Side-chain swaps in a minibinder against a DUF1801 domain-containing protein

The target was a DUF1801 domain-containing protein from the Terrabacteria group.

Target sequence: MSTNTDSGPRPEQFQELIARFDPRVGEFAVEARALILDVMPRAVELVWPNQGTASYGTGPRKMSEHFCYLSLFPRYLRLGFYYGTELPDPEHLLIDGGGKLMRSMKITNTDQLHRPAVRTLIELATTHRVPPLPRG

Starting binder sequence: DEELEEIFEEIARLFNILFKIIRKLISEAKRRGEKEAEEIFEELYEILHDAYMEFIEEREEALQ

All structures and binding effects described here were computed, and only experiments could confirm them.

In a word, the predicted effect of the first variant, F19L+Y45W, was neutral. In the binder's first helix, Leu19 kept phenylalanine's contact with target Gln51 but lost Asn50. In the second helix, Trp45 covered target Phe21, Phe73 and Pro74 as tyrosine had, reached Gln51 and Gly52, and hydrogen-bonded to the Leu72 backbone. The extra contacts brought no net gain, so the starting design remained the incumbent, the best so far and the basis for the next variant.

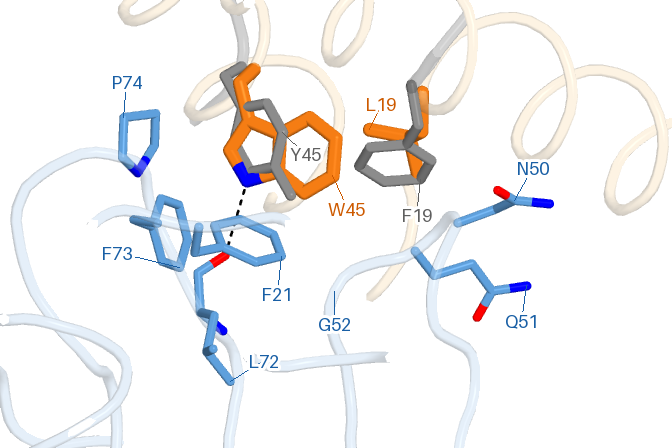
F19L+Y45W beside target Phe21, Asn50, Gln51, Phe73 and Pro74, with old side chains gray, new ones orange and target residues blue. In every panel, a dashed line is a polar contact in that particular model; a bond that most other predictions lack is treated as absent in the text.

Next came Y45Q, and predicted affinity was maintained. Glutamine gave up the tyrosine ring's contact with target Phe21 and only grazed Phe73 and Pro74. A ring was apparently dispensable here, despite the hydrophobic surroundings. The incumbent stayed.

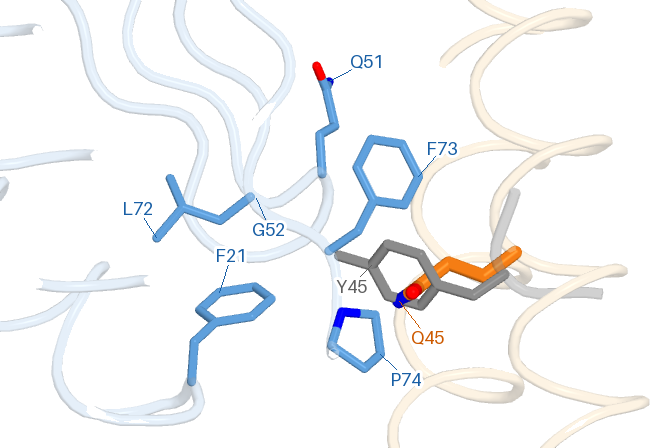
Y45Q beside target Phe21, Phe73 and Pro74.

Given E42N+D50E, both in the second helix, the model expected essentially unaltered binding. Asn42 still lay against target Pro74 but lost the salt bridge to Arg75, which paired with binder Glu39 instead. Glu50 preserved aspartate's salt bridge to target Arg78 and added a hydrogen bond to the Gly98 backbone. Both arginines thus still had acidic partners. Neither swap was kept.

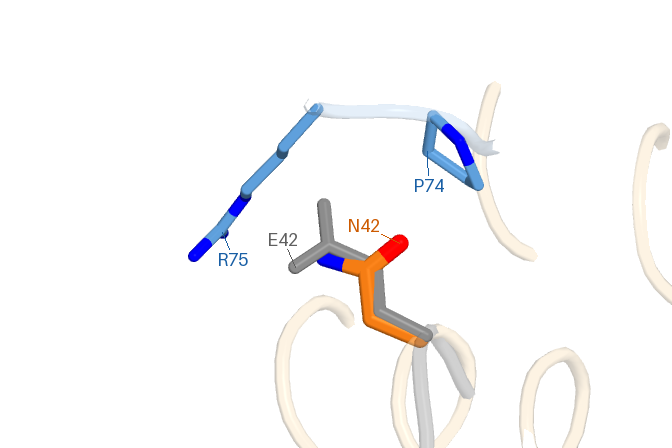
E42N beside target Pro74 and Arg75.

Within the binder, E60H increased predicted affinity. Near the end of the second helix, histidine rested against target Met63, as glutamate had. Elsewhere, binder Asn16 gained a hydrogen bond to target Gln51, and binder Glu58 lost its salt bridge to Lys100. A mostly uncharged ring may suit a methionine neighbor better than a carboxylate does, though the contacts did not settle the cause. This variant became the incumbent.

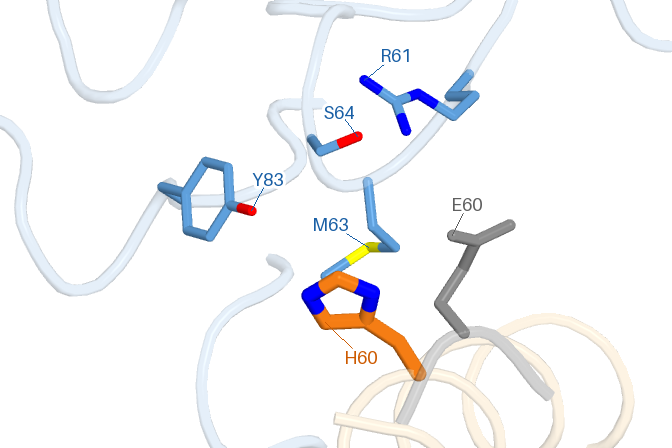
E60H beside target Arg61, Met63, Ser64 and Tyr83.

With H49Y+D50Y, the modelled complex weakened sharply. In the middle of the second helix, Tyr49 retained histidine's hydrogen bond to target Ser71 and its packing against Ser71 and Phe73, and also reached Arg78. Tyr50 replaced the salt bridge to Arg78 with a hydrogen bond, while binder Met53 lost target Tyr69. Two large rings may have crowded this stretch of the target's sheet, but neither could be blamed alone. Both were discarded.

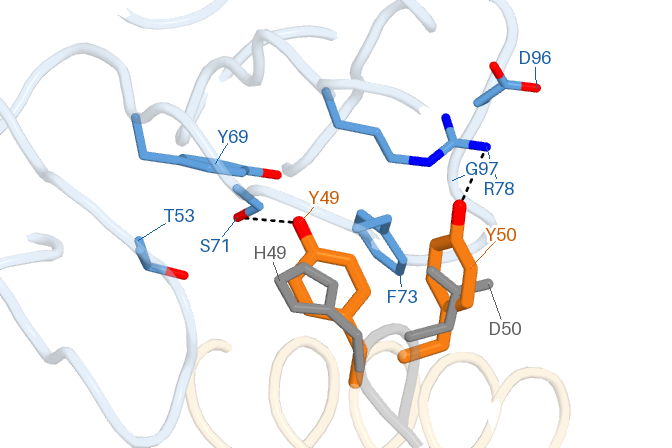
H49Y+D50Y beside target Tyr69, Ser71, Phe73 and Arg78.

E42A on the binder sent predicted binding down relative to the incumbent. Alanine still touched target Pro74, but the salt bridge to Arg75 was gone, and binder Glu39 again stepped in. Asparagine had lost the same bridge without penalty, albeit alongside another swap, so alanine's small size may have mattered more than its lack of charge. Glu42 stayed.

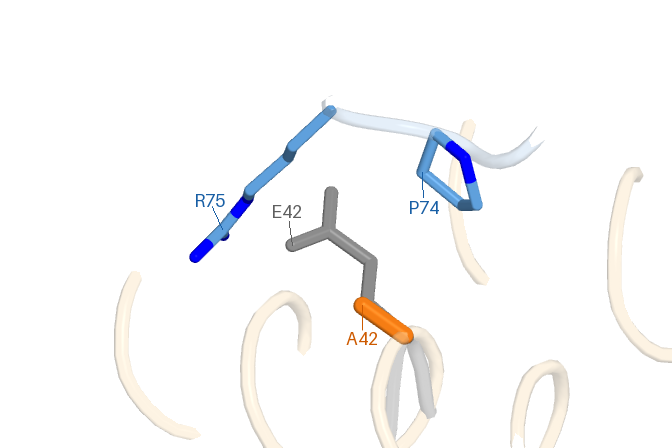
E42A beside target Pro74 and Arg75.

Summed up in a word, the prediction for I7L was neutral. Neither isoleucine nor leucine made steady contact with the target from this early position in the first helix. Little would be expected from exchanging similar hydrophobic residues away from the interface, and the swap was dropped.

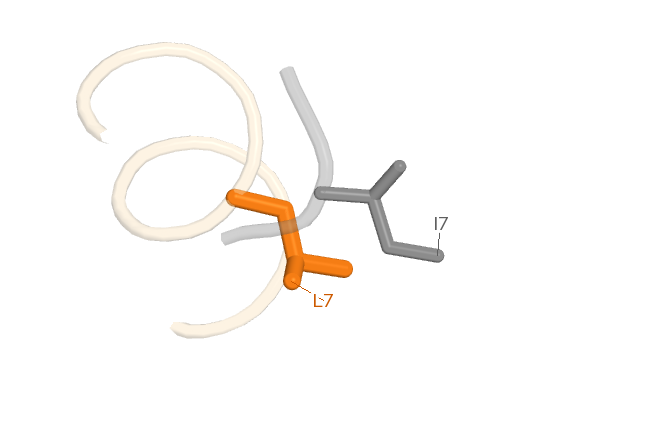
I7L, with no target residue close enough to be drawn.

The next swap was E38Q, and computed affinity held steady. In the incumbent, binder Glu38 only brushed target Arg75, and glutamine had no lasting contact at all. This peripheral charge seemed to contribute little while binder Glu42 paired with the arginine. The incumbent was unchanged.

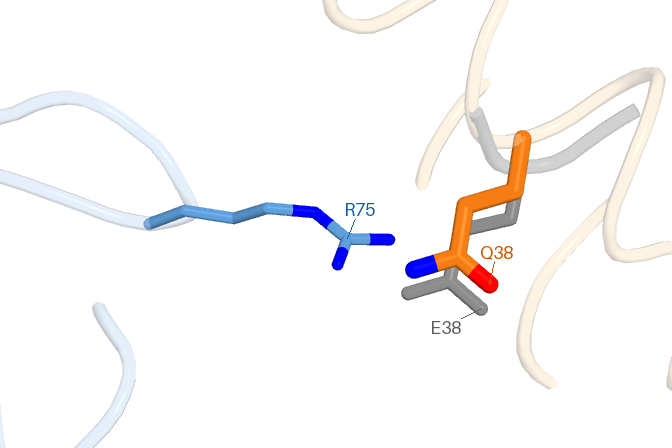
E38Q beside target Arg75.

Given E46M, the model expected diminished binding. In the second helix, Glu46 had lain against target Phe73 and Tyr76 and hydrogen-bonded to the tyrosine. Methionine touched both rings but lost that bond. Aromatic neighbors can invite a hydrophobic swap, yet this long, nonpolar side chain apparently fitted less well than glutamate, which was retained.

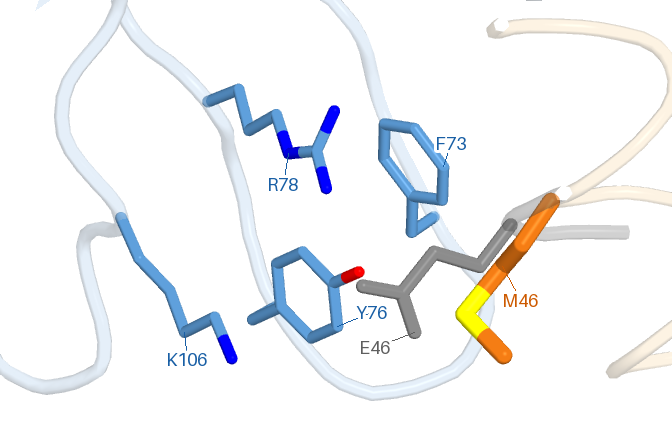
E46M beside target Phe73, Tyr76, Arg78 and Lys106.

In the binder's first helix, I26Q left predicted affinity about where it was. Isoleucine had scarcely reached target Pro74, whereas glutamine settled against it. Meanwhile, target Gln51 exchanged a hydrogen bond with binder Asn16 for one with Tyr52. These modest shifts gave no advantage, and the swap was set aside.

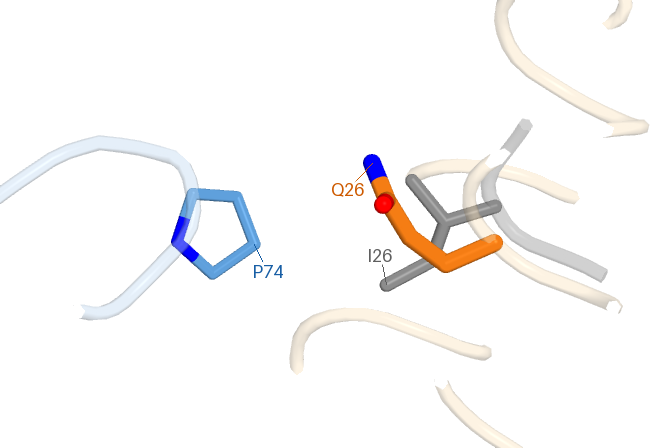
I26Q beside target Pro74.

With D50Q, the modelled complex held together much as before. Glutamine surrendered the salt bridge to target Arg78, making only glancing contact with it and with Gly97, Gly98 and Gly99. The bridge therefore looked optional, and its loss alone was unlikely to explain the result for H49Y+D50Y. Asp50 remained in the incumbent.

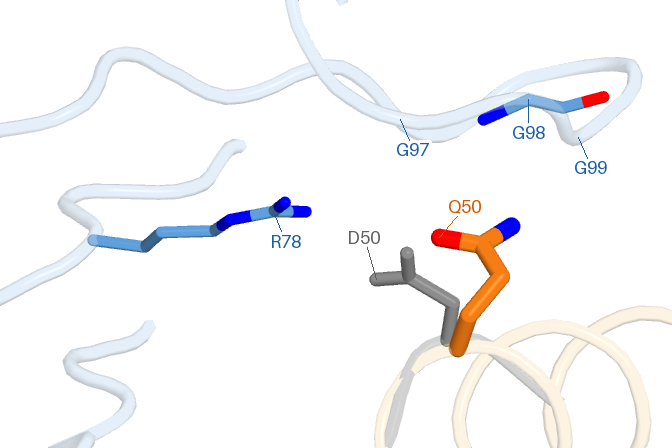
D50Q beside target Arg78, Gly97, Gly98 and Gly99.

E57D on the binder put predicted binding far below the incumbent's. Late in the second helix, Glu57 had nestled against the target loop of Gly99, Lys100 and Leu101, hydrogen-bonding to the backbone of the last two. Aspartate, one methylene shorter, kept only the bond to Lys100. Since the charge was the same, reach was the likely issue: backbone NH groups cannot swing toward a partner as a flexible side chain can. The swap was rejected.

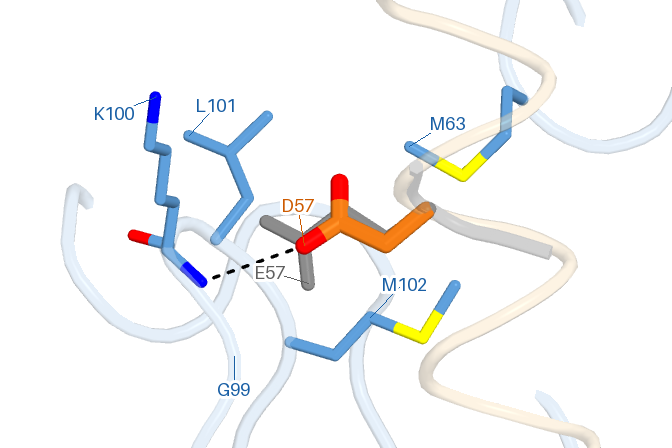
E57D beside target Gly99, Lys100, Leu101 and Met102.

The short verdict on E46W was much worse predicted binding. Where glutamate had fitted against target Phe73 and Tyr76, tryptophan could not be placed with confidence, so no new contacts could be read. Taken with methionine, this suggested that the site disfavored large hydrophobic side chains. Glu46 stayed.

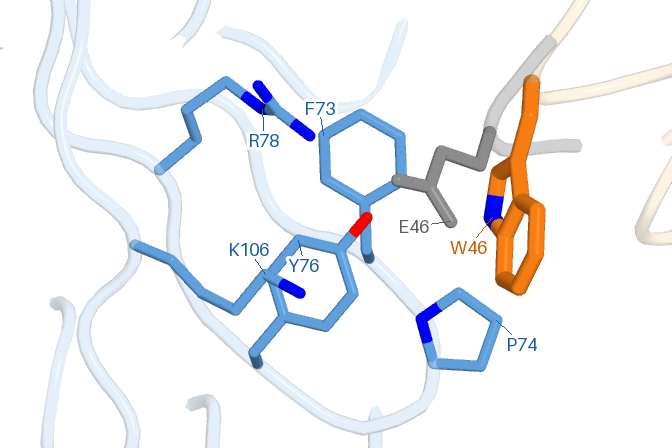
E46W beside target Phe73, Pro74, Tyr76 and Arg78.

Then came E54L+E57Y, and predicted affinity worsened. Binder Glu54 had only skimmed target Gly98 and Gly99, and leucine made no steady contact. Tyr57 leaned on target Leu101 but formed neither of glutamate's backbone hydrogen bonds, and binder Ile56 lost Met102. The aspartate result made position 57 the likelier cause, though the swaps were not tested separately. Neither was carried forward.

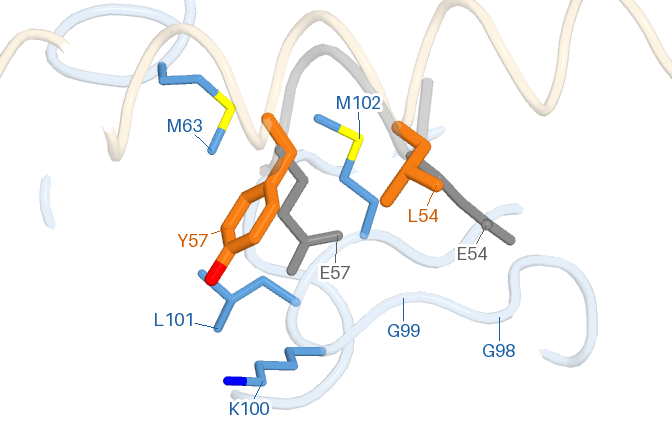
E54L+E57Y beside target Gly98, Gly99, Lys100, Leu101 and Met102.

Given E46P+I56L, the model expected about the same binding. Pro46 kept target Phe73 but lost Tyr76 and its hydrogen bond, while Leu56 kept target Met102 but lost Met63. Proline usually strains a helix, and the contacts did not explain this tolerance. Unless Leu56 compensated, the Tyr76 bond was not essential, and bulk better accounted for the methionine and tryptophan results. The incumbent stood.

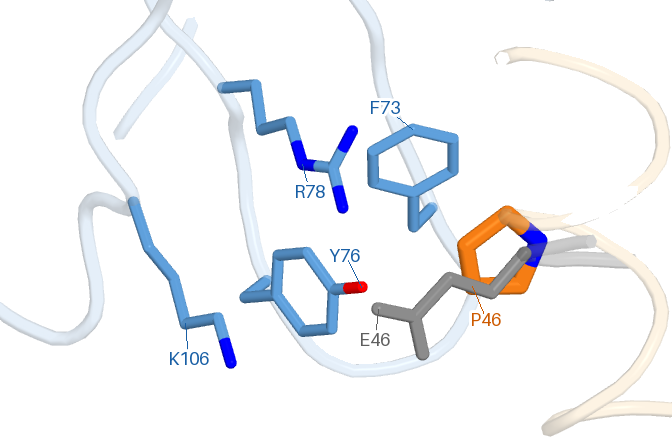
E46P beside target Phe73, Tyr76, Arg78 and Lys106.

Within the binder, E42Y did not appreciably alter predicted affinity. Tyrosine lost the salt bridge but lay against both target Pro74 and Arg75, and binder Glu39 once more paired with the arginine. With asparagine and tyrosine tolerated and alanine penalized, the position seemed to need more than a methyl group, but no particular charge. The swap was not kept.

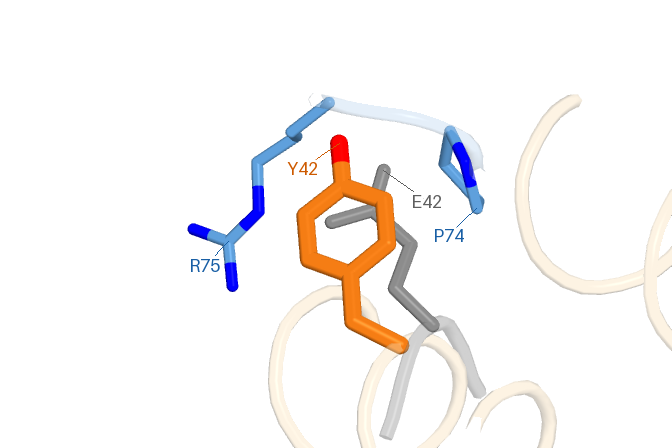
E42Y beside target Pro74 and Arg75.

Owing to Y45H+E57I, the modelled complex weakened greatly. His45 kept target Phe73 but lost Pro74. Ile57 touched target Leu101 and Met102, but its hydrocarbon side chain could not hydrogen-bond to the loop's backbone. Position 45 had tolerated glutamine, whereas every variant lacking Glu57 had suffered, so Ile57 was the stronger suspect without being isolated. Both swaps were dropped.

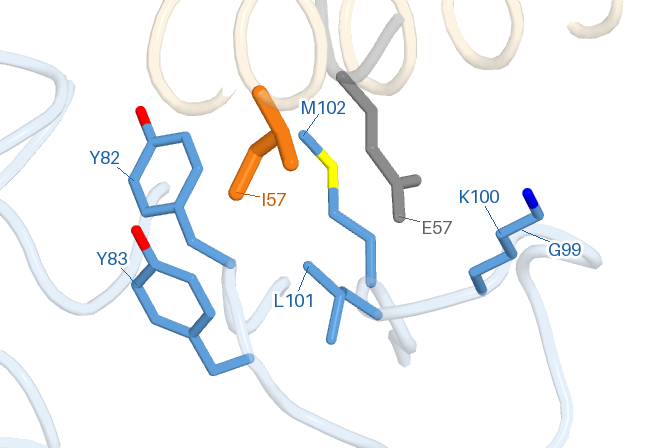
E57I beside target Gly99, Lys100, Leu101 and Met102.

A12Q+F19H on the binder moved predicted binding above the incumbent's. In the first helix, Gln12 just reached target Gln51, where alanine had made no steady contact. His19 kept Gln51 but lost Asn50, and binder Arg23 gained a hydrogen bond to the target's Pro49 backbone. Polar side chains may have suited this amide-rich loop, though the credit could not be divided. The pair joined E60H in the new incumbent.

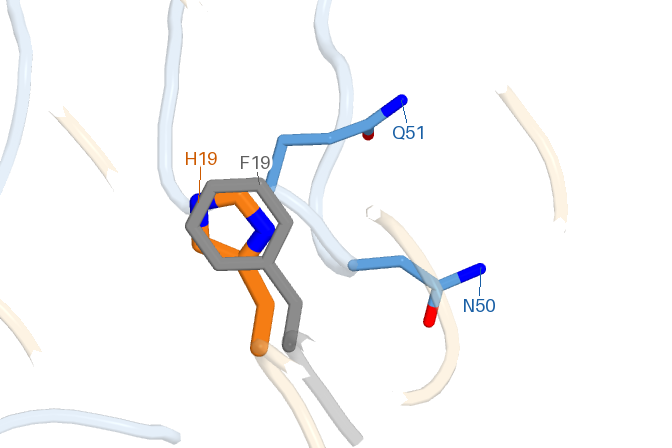
F19H beside target Asn50 and Gln51.

In a word, the predicted result of N16G was better. Binder Asn16 had pressed against target Asn50 and Gln51 and hydrogen-bonded to Gln51, whereas glycine hardly touched either. The backbone of binder Gln12 now hydrogen-bonded to Gln51, and binder Glu57 gained contact with target Met63. Glycine generally destabilizes helices, but removing the side chain may have let the target's loop sit closer. This variant became the incumbent.

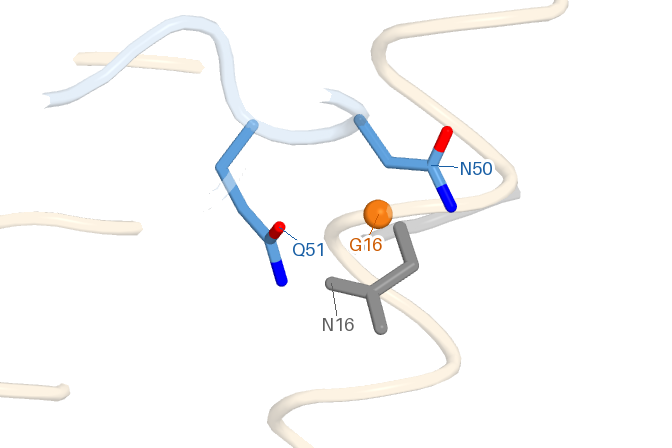
N16G beside target Asn50 and Gln51.

The best design overall carried A12Q+N16G+F19H+E60H. Its predicted binding was far better than the starting design's, and its interface was modelled with confidence.

Final binder sequence: DEELEEIFEEIQRLFGILHKIIRKLISEAKRRGEKEAEEIFEELYEILHDAYMEFIEERHEALQ

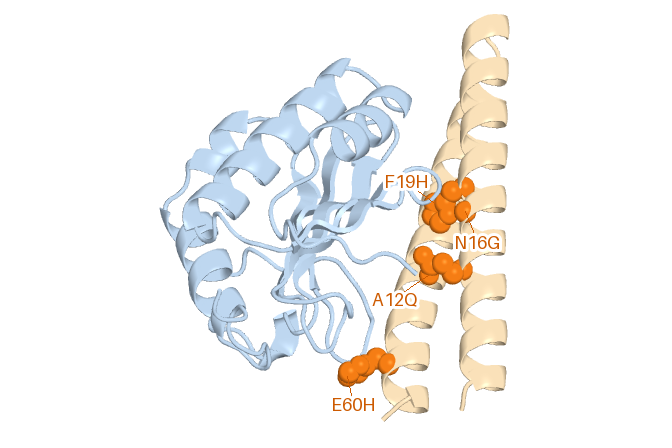
The final complex, with the target pale blue, the binder pale orange and the side chains that differ from the start as orange spheres.

Against this target, the predictions most clearly favor glutamate at binder position 57, long enough to hydrogen-bond to the backbone of target Lys100 and Leu101. Variants with aspartate, tyrosine or isoleucine there all fared worse. They also favor glutamate over large hydrophobic residues at position 46, beside target Phe73 and Tyr76, and something larger than alanine at 42, beside Pro74 and Arg75. Binder His49 against target Ser71 and Phe73, and Met53 against Tyr69 and Met102, form the middle of the interface, although neither was tested alone. Paired tyrosines at 49 and 50 are best avoided.

The predicted gains lie toward the edges: histidine at binder position 60 beside target Met63 and, facing the Asn50 and Gln51 loop, glycine at 16 with the Gln12 and His19 pair. Binder positions 38, 45 and 50 appear more forgiving, and neither extra contacts nor salt bridges reliably raise predicted affinity. The predictions favor side chains whose length and polarity fit their site, with room left for the target's loops.